Fitting a nanobody to the helical face of KhpA

The RNA-binding protein KhpA, from the Terrabacteria group, presents a largely helical surface of leucine, valine and alanine, with a tyrosine and several polar and charged residues alongside. The nanobody considered here covers it with its three CDR loops and part of its framework. All structures and outcomes are computed, and none has been checked by experiment.

Target sequence: MKELVEYLAKSLVSQPDAVVVTEEQRGETRVYRVSVHPSDTGKVIGRHGRIAKAIRSVVSAAAHRENQQVVVDIEA

Starting nanobody: QVQLQESGGGLVQAGGSLRLSCVASGRPFSEFITVWFRQAPGKERKFVAAIRDAMIKYAESVKGRFTISRDNAKNTVHLQMNSLKPEDTAVYYCHSLDPESLDQYWGKGTQVTVSS

The predicted pose of the binder on its target:
Amino acid sequence: MKELVEYLAKSLVSQPDAVVVTEEQRGETRVYRVSVHPSDTGKVIGRHGRIAKAIRSVVSAAAHRENQQVVVDIEA
Amino acid sequence: QVQLQESGGGLVQAGGSLRLSCVASGRPFSEFITVWFRQAPGKERKFVAAIRDAMIKYAESVKGRFTISRDNAKNTVHLQMNSLKPEDTAVYYCHSLDPESLDQYWGKGTQVTVSS
């Protein structure tokens, strides 16, 4: 799923070369940390962080059978 | 609303090839992000390949064997699967994301079975 999170983030931002994704397992929760260019921060963070919501939705739907919680955490 | 339909699955011997198709109806999805997933029995859905315009990504387990492509005239995304292995056996799902609206769509899946 890390590869997919990275691909989605790169596809949805203005500066795809600045995208970095890391993956961490915290107990029952898989955490994806997504770093984007500062100019893209508004697309990923804030009340209307639609890109983070889209990524979370795809990843959660794809992983739903494992009963695993998924968090997408955005780092500016 | 977009509806996605996968086709081209079936039974094939190891080393063989199959070509999957994902056809969209309702409206064109040429600008969408399209992703193939697969799900083996008892396993999570796993990323296989993704395409948007010229930006293509493969999972490492299929790189060099599978090729994703888009035919905009037919509103279709293809997955050419060569050198198939029994571990490629799964239901293959097509997913599309509209980058403007962020709406997402899933197909119902097509079964691929690779026998030894």
């Amino acid at each position: 799923m890390k590869e997919l999170v990275e691909y989605l983030a790169k596809s949805l931002v203005s500066q795809p070369d600045a995208v970095v994704v890391t993956e961490e397992q915290r107990g029952e929760t898989r955490v994806y940390r997504v770093s984007v260019h500062p100019s893209d921060t508004g697309k990923v963070i804030g009340r209307h962080g639609r890109i983070a919501k889209a990524i979370r939705s795809v990843v959660s739907a794809a992983a739903h059978r494992e009963n695993q919680q998924v968090v997408v955490d955005i780092e500016a | 609303q977009v509806q996605l339909q996968e086709s081209g699955g079936g039974l094939v011997q190891a080393g063989g090839s199959l070509r999957l198709s994902c056809v969209a109806s309702g409206r064109p999805f040429s600008e969408f992000i399209t992703v193939w997933f697969r799900q083996a029995p008892g396993k999570e859905r796993k990323f296989v390949a993704a395409i948007r315009d010229a930006m293509i990504k493969y999972a490492e387990s299929v790189k060099g064997r599978f090729t994703i492509s888009r035919d905009n005239a037919k509103n279709t995304v293809h997955l050419q699967m060569n050198s198939l292995k029994p571990e490629d056996t799964a239901v293959y799902y097509c997913h599309s994301l509209d980058p403007e609206s962020l709406d997402q769509y899933w197909g119902k899946g097509t079964q691929v079975t690779v026998s030894s």

Numbering runs sequentially along each chain and follows no antibody scheme. Each round mutates the incumbent, the best binder so far, and its mutations are carried forward only if the variant ranks better.

Round 1 changes alanine 59 to glycine in CDR2, where the alanine only grazes target Glu3. The variant ranks about level with the incumbent. Glycine keeps the same marginal contact, suggesting that the methyl group contributes little.

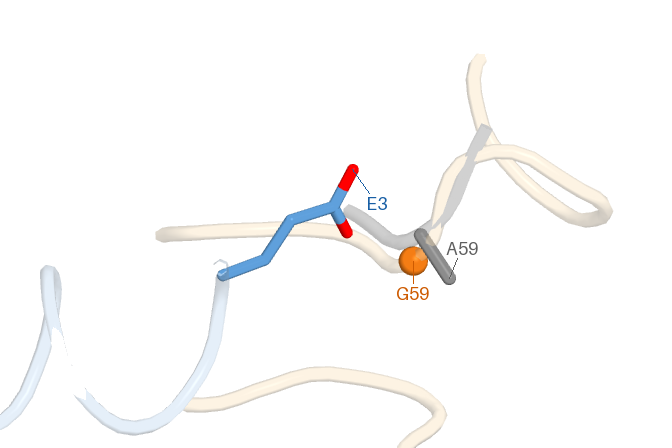
Alanine 59 to glycine beside target Glu3, with the old side chain in gray, the new residue in orange and the target in blue. These views use one predicted model apiece and draw its polar contacts as dashes; a bond that most other predictions lack is treated as absent in the text.

Round 2 pairs methionine 55 to arginine with leucine 102 to serine. The methionine lies against target Tyr7 and Lys10, the leucine against target Arg50 and Ala54. The pair is predicted to be tolerated, without gain. Arg55 adds contact with target Ser11, while Ser102 exchanges packing for a hydrogen bond to the target's Arg50 backbone, so gains and losses may cancel.

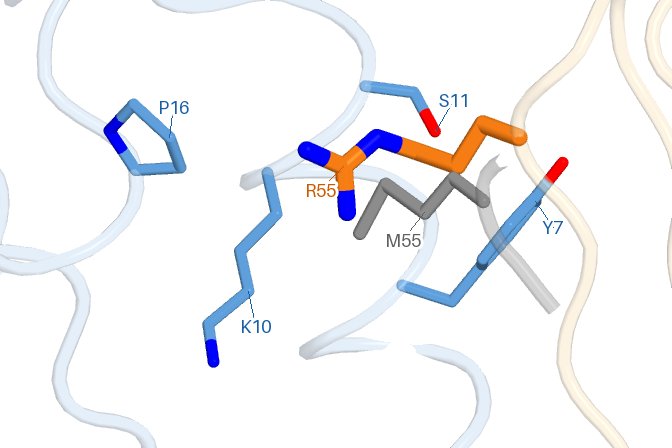
Methionine 55 to arginine, with target Tyr7, Lys10, Ser11 and Pro16.

Round 3 changes isoleucine 33 to leucine in CDR1 and serine 101 to arginine in CDR3. The isoleucine touches target Tyr7, Ser11 and Leu12; the serine has no lasting partner. This variant ranks better and becomes the incumbent. Leu33 keeps those neighbours, and Arg101 just reaches target Arg47. The binder also shifts, bringing its Val35 and Phe47 onto target Val58 and its Phe37 onto target Ala61. That hydrophobic reseating may explain the gain, though neither mutation can be credited alone.

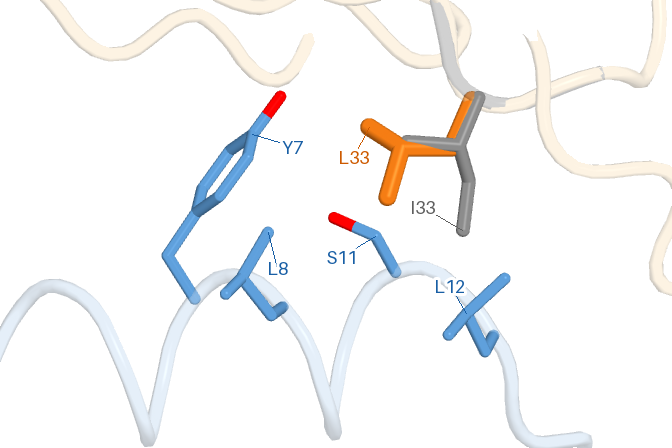
Isoleucine 33 to leucine near target Tyr7, Leu8, Ser11 and Leu12, with the old binder laid onto the new pose.

Round 4 combines isoleucine 51 to valine, arginine 52 to tyrosine and leucine 97 to proline. The backbones at 51 and 52 hydrogen-bond to target Tyr7, Arg52 also bonds to target Ser11, and Leu97 rests on target Leu12, Ile51 and Ala54. The combination is predicted to be severely damaging. The binder can no longer be placed reliably. Proline could distort CDR3 and remove nonpolar packing, but the effects cannot be separated.

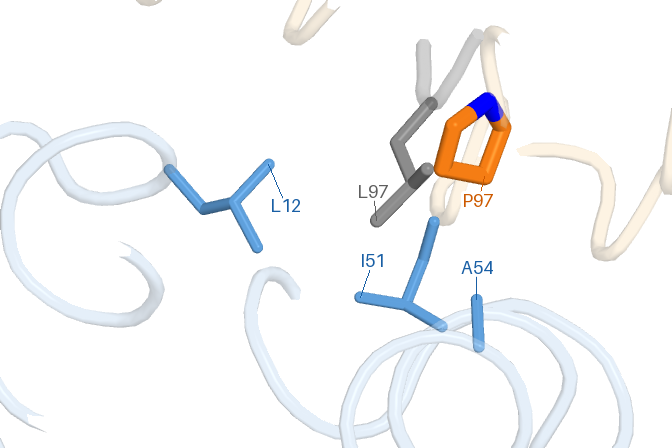
Leucine 97 to proline near target Leu12, Ile51 and Ala54, with the variant laid onto the earlier pose.

Round 5 takes methionine 55 to arginine alone, the methionine now touching target Tyr7 and Ser11. The variant is predicted to bind better and is kept. Arg55 retains the backbone hydrogen bond and packing with Tyr7 but gains no partner, so the contacts leave the improvement unexplained.

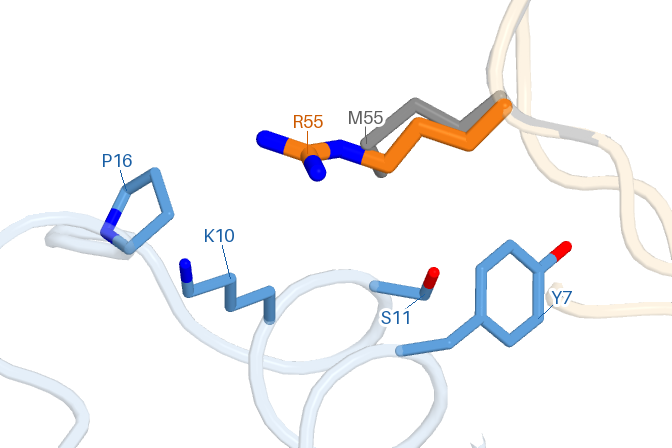
Methionine 55 to arginine among target Tyr7, Lys10, Ser11 and Pro16.

Round 6 changes arginine 52 to tyrosine and leucine 97 to arginine. Arg52 still holds target Tyr7 and Ser11, and Leu97 covers target Leu12, Ile51 and Ala54. The result ranks far worse, and no dependable binding arrangement emerges. Burying a charge in that nonpolar patch is probably costly, although Tyr52, shared with round 4, is also suspect.

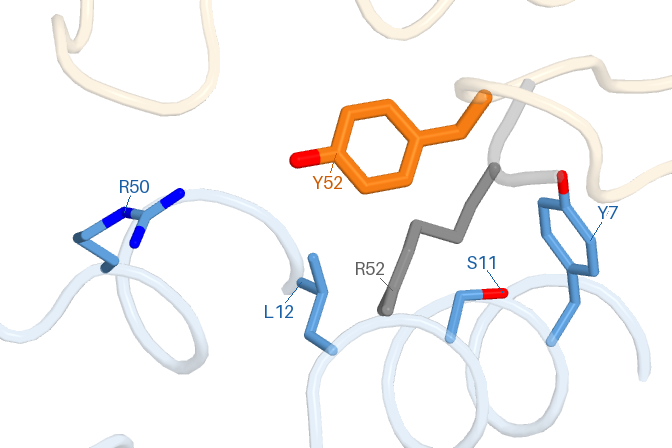
Arginine 52 to tyrosine, with target Tyr7, Ser11, Leu12 and Arg50.

Round 7 brings arginine 52 to phenylalanine, glutamate 100 to aspartate and glutamine 104 to aspartate. Arg52 has the same partners, Glu100 has no regular one, and Gln104 bonds to the backbone of target Arg50. The ranking hardly moves. Phe52 loses the hydrogen bond to target Ser11 yet still lies against it and keeps the backbone bond to Tyr7, which may suffice. Asp100 skims target Lys43, and Asp104 meets target Ala54.

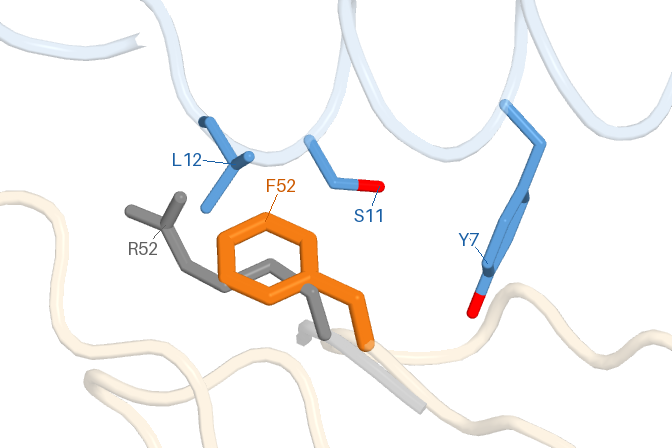
Arginine 52 to phenylalanine, with target Tyr7, Ser11 and Leu12.

Round 8 changes isoleucine 56 to valine and leucine 102 to serine. The isoleucine brushes target Tyr7; the leucine now spans target Gly42, Lys43, Gly46 and Arg47, pairing backbones with the last. The mutations are predicted to be advantageous, and both stay. Val56 remains peripheral, while Ser102 sits against Gly46 and Arg47 and hydrogen-bonds to the Arg47 backbone. A small polar side chain may suit this target loop, which position 102 did not contact in round 2.

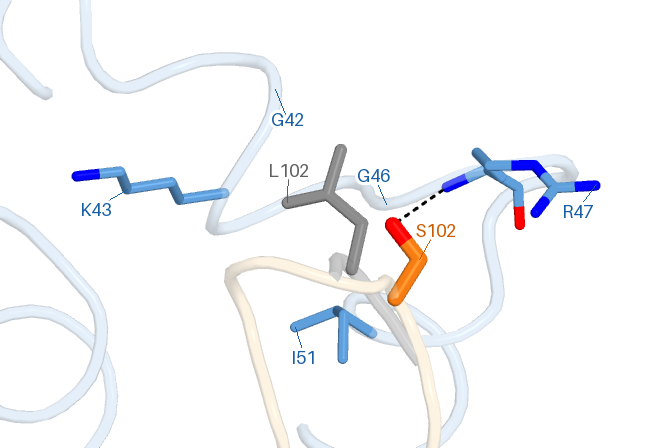
Leucine 102 to serine, with target Gly42, Lys43, Gly46, Arg47 and Ile51.

Round 9 mutates leucine 97 to phenylalanine, where the leucine touches target Leu12 and Ala54. Predicted binding is much worse. The ring keeps Ala54 and reaches target Val58 but leaves Leu12, suggesting that this version of CDR3 seats it poorly.

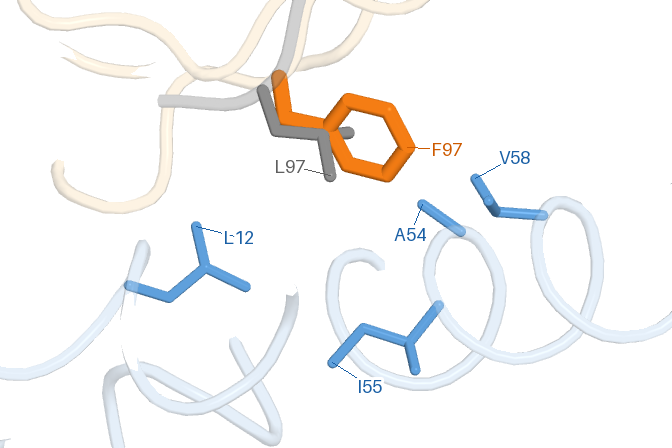
Leucine 97 to phenylalanine, with target Leu12, Ala54, Ile55 and Val58.

Round 10 changes arginine 52 to leucine, replacing a residue hydrogen-bonded to target Tyr7 and Ser11. The variant ranks far worse. Leu52 still touches Ser11, but both bonds vanish, the binder moves, and its Leu33 parts from target Leu12. Since the tolerated Phe52 variant kept the Tyr7 bond, preserving that geometry may matter more than the charge.

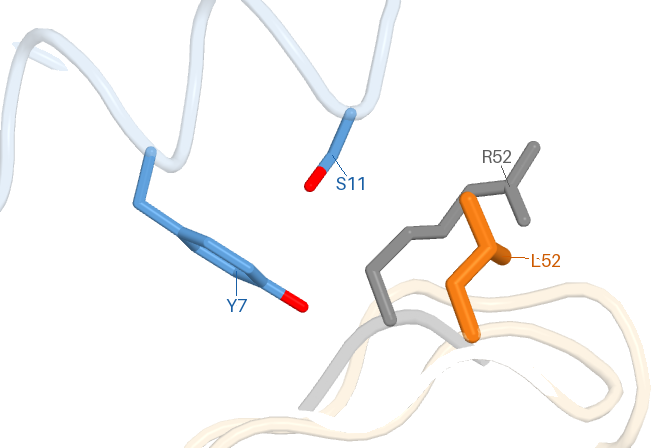
Arginine 52 to leucine, with target Tyr7 and Ser11.

Round 11 pairs valine 56 to tyrosine with proline 99 to glutamine. The valine is at the fringe of target Tyr7, and the proline lies on target Leu12 and Lys43. Together they are predicted to be strongly damaging. Tyr56 stays marginal, while Gln99 bonds to the backbones of Leu12 and Lys43. However, binder Leu33 loses Leu12, and binder Phe47 loses target Val58 and its backbone bond to target Ala61. The new bonds apparently fail to repay these losses.

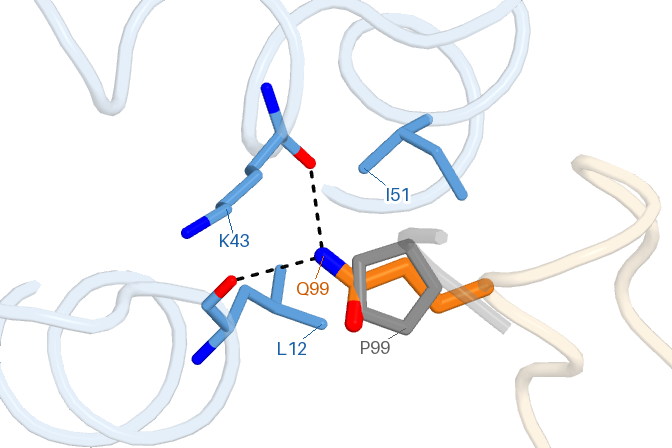
Proline 99 to glutamine, with target Leu12, Lys43 and Ile51.

Round 12 combines leucine 97 to phenylalanine with aspartate 98 to serine. The leucine contacts target Leu12 and Ala54, and the aspartate grazes target Ile51. This design ranks better and takes over as incumbent. Phe97 now covers target Leu12, Ile51, Ala54 and Val58, although Ser98 itself scarcely meets the target. Comparison with round 9 shows that the serine makes the difference, perhaps by letting the loop adjust around the ring.

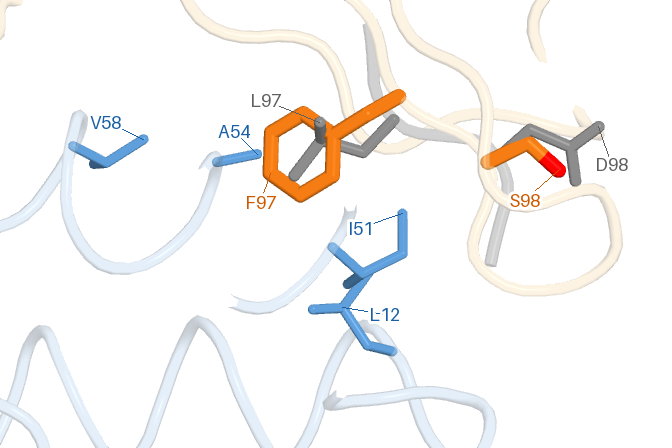
Leucine 97 to phenylalanine and aspartate 98 to serine, with target Leu12, Ile51, Ala54 and Val58.

Round 13 changes phenylalanine 29 to isoleucine, at a CDR1 position without sustained target contact. Predicted binding is essentially unchanged, so the incumbent stands. Isoleucine also stays clear of the target, which probably explains the indifference.

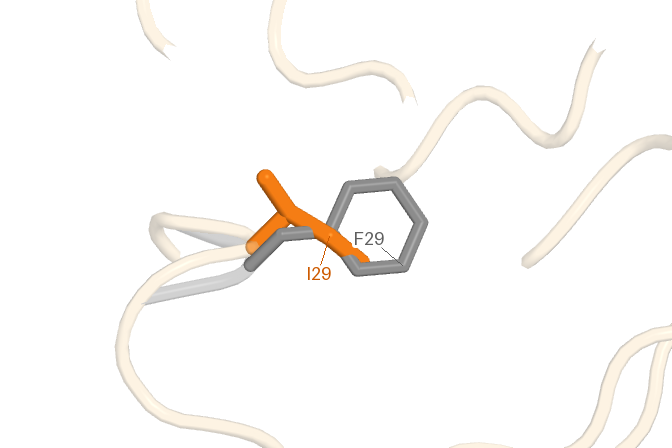
Phenylalanine 29 to isoleucine, with no target residue near enough to draw.

Round 14 changes its neighbour, proline 28 to serine, likewise away from the interface. The variant is predicted to bind far worse. Ser28 finds no partner, yet binder Phe47 loses its hold on target Val58 and Ala61. The effect seems indirect, possibly because proline restrains the shape of CDR1.

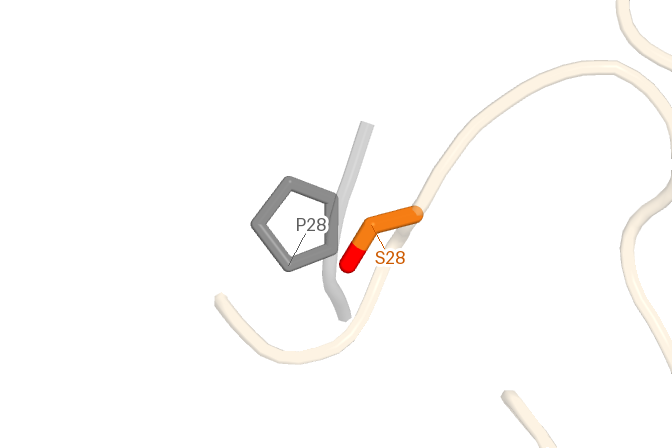
Proline 28 to serine, with no target residue near enough to draw.

Round 15 joins leucine 33 to serine with serine 98 to threonine. The leucine now nestles against target Leu8 and Leu12, and the serine lightly touches target Ile51. The pair ranks far worse, and the binder's placement becomes uncertain. Removing a nonpolar partner from the target leucines is a plausible cause, though branched threonine could also disturb CDR3.

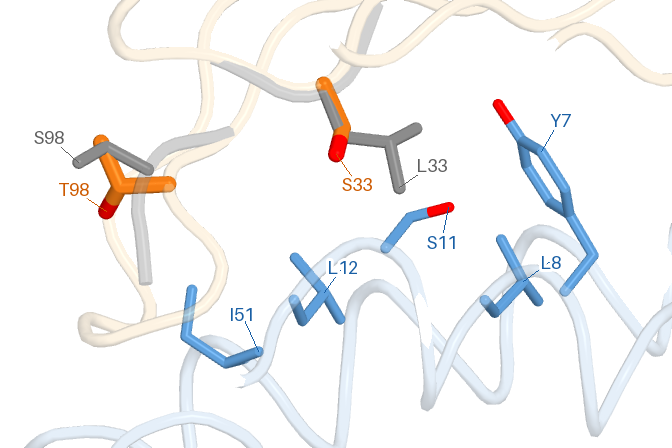
Leucine 33 to serine and serine 98 to threonine, laid onto the earlier pose, with target Tyr7, Leu8, Ser11, Leu12 and Ile51.

Round 16 changes aspartate 53 to tyrosine, tyrosine 58 to methionine and arginine 101 to serine. None of the old residues consistently touches the target. The set is predicted to be advantageous and is adopted. Of the new residues, only Ser101 even brushes the target, at Arg47. Elsewhere, binder Val35 regains target Val58, and binder Glu100 forms a salt bridge with target Lys43. The benefit appears indirect and cannot be assigned to one mutation.

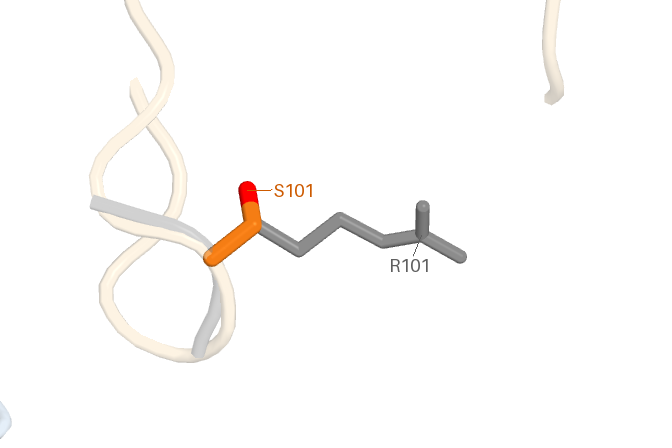
Arginine 101 to serine, with no target residue near enough to draw.

Round 17 pairs arginine 55 to tyrosine with proline 99 to leucine. The arginine engages target Tyr7 and Ser11, the proline target Leu12 and Lys43. The variant ranks much worse. Tyr55 preserves its contacts, but Leu99 loses Lys43, and the binder shifts, pulling its Leu33 off Leu12 and its Val35 and Phe37 off target Val58. Together with round 11, this suggests that proline braces CDR3, although it is never replaced alone.

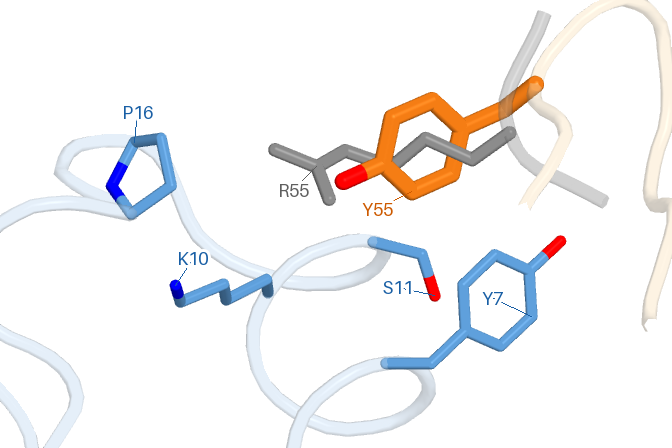
Arginine 55 to tyrosine, with target Tyr7, Lys10, Ser11 and Pro16.

The best design is therefore the incumbent from round 16, which ranks far better than the start and has a confidently predicted interface. Its changed residues are Leu33, Tyr53, Arg55, Val56, Met58, Phe97, Ser98 and Ser102.

Final nanobody: QVQLQESGGGLVQAGGSLRLSCVASGRPFSEFLTVWFRQAPGKERKFVAAIRYARVKMAESVKGRFTISRDNAKNTVHLQMNSLKPEDTAVYYCHSFSPESSDQYWGKGTQVTVSS

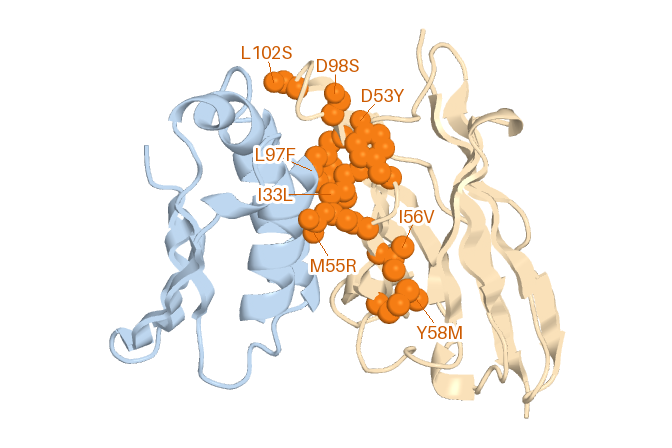
The final complex, with the target pale blue, the binder pale orange and side chains that differ from the start as orange spheres.

Against KhpA, the predictions favor hydrophobic cover for the helices. Binder Leu33 meets target Leu12, and binder Phe97, accompanied by Ser98, spans target Leu12, Ile51 and Ala54. Binder Val35, Phe37 and Phe47 gather around target Val58, with Phe47 also pairing backbones with target Ala61. The favored polar contacts are CDR2 backbone bonds to target Tyr7, with arginines at binder 52 and 55 beside target Ser11. At the edge, the best model places binder Glu100 by target Lys43 and a small serine at 102 against the target's Arg47 loop.

The predictions argue against leucine at binder position 52, phenylalanine at 97 beside aspartate at 98, and serine in place of Pro28. With less certainty, because the mutations came in groups, they also disfavor replacing Pro99, serine at 33, tyrosine at 52, and proline or arginine at 97.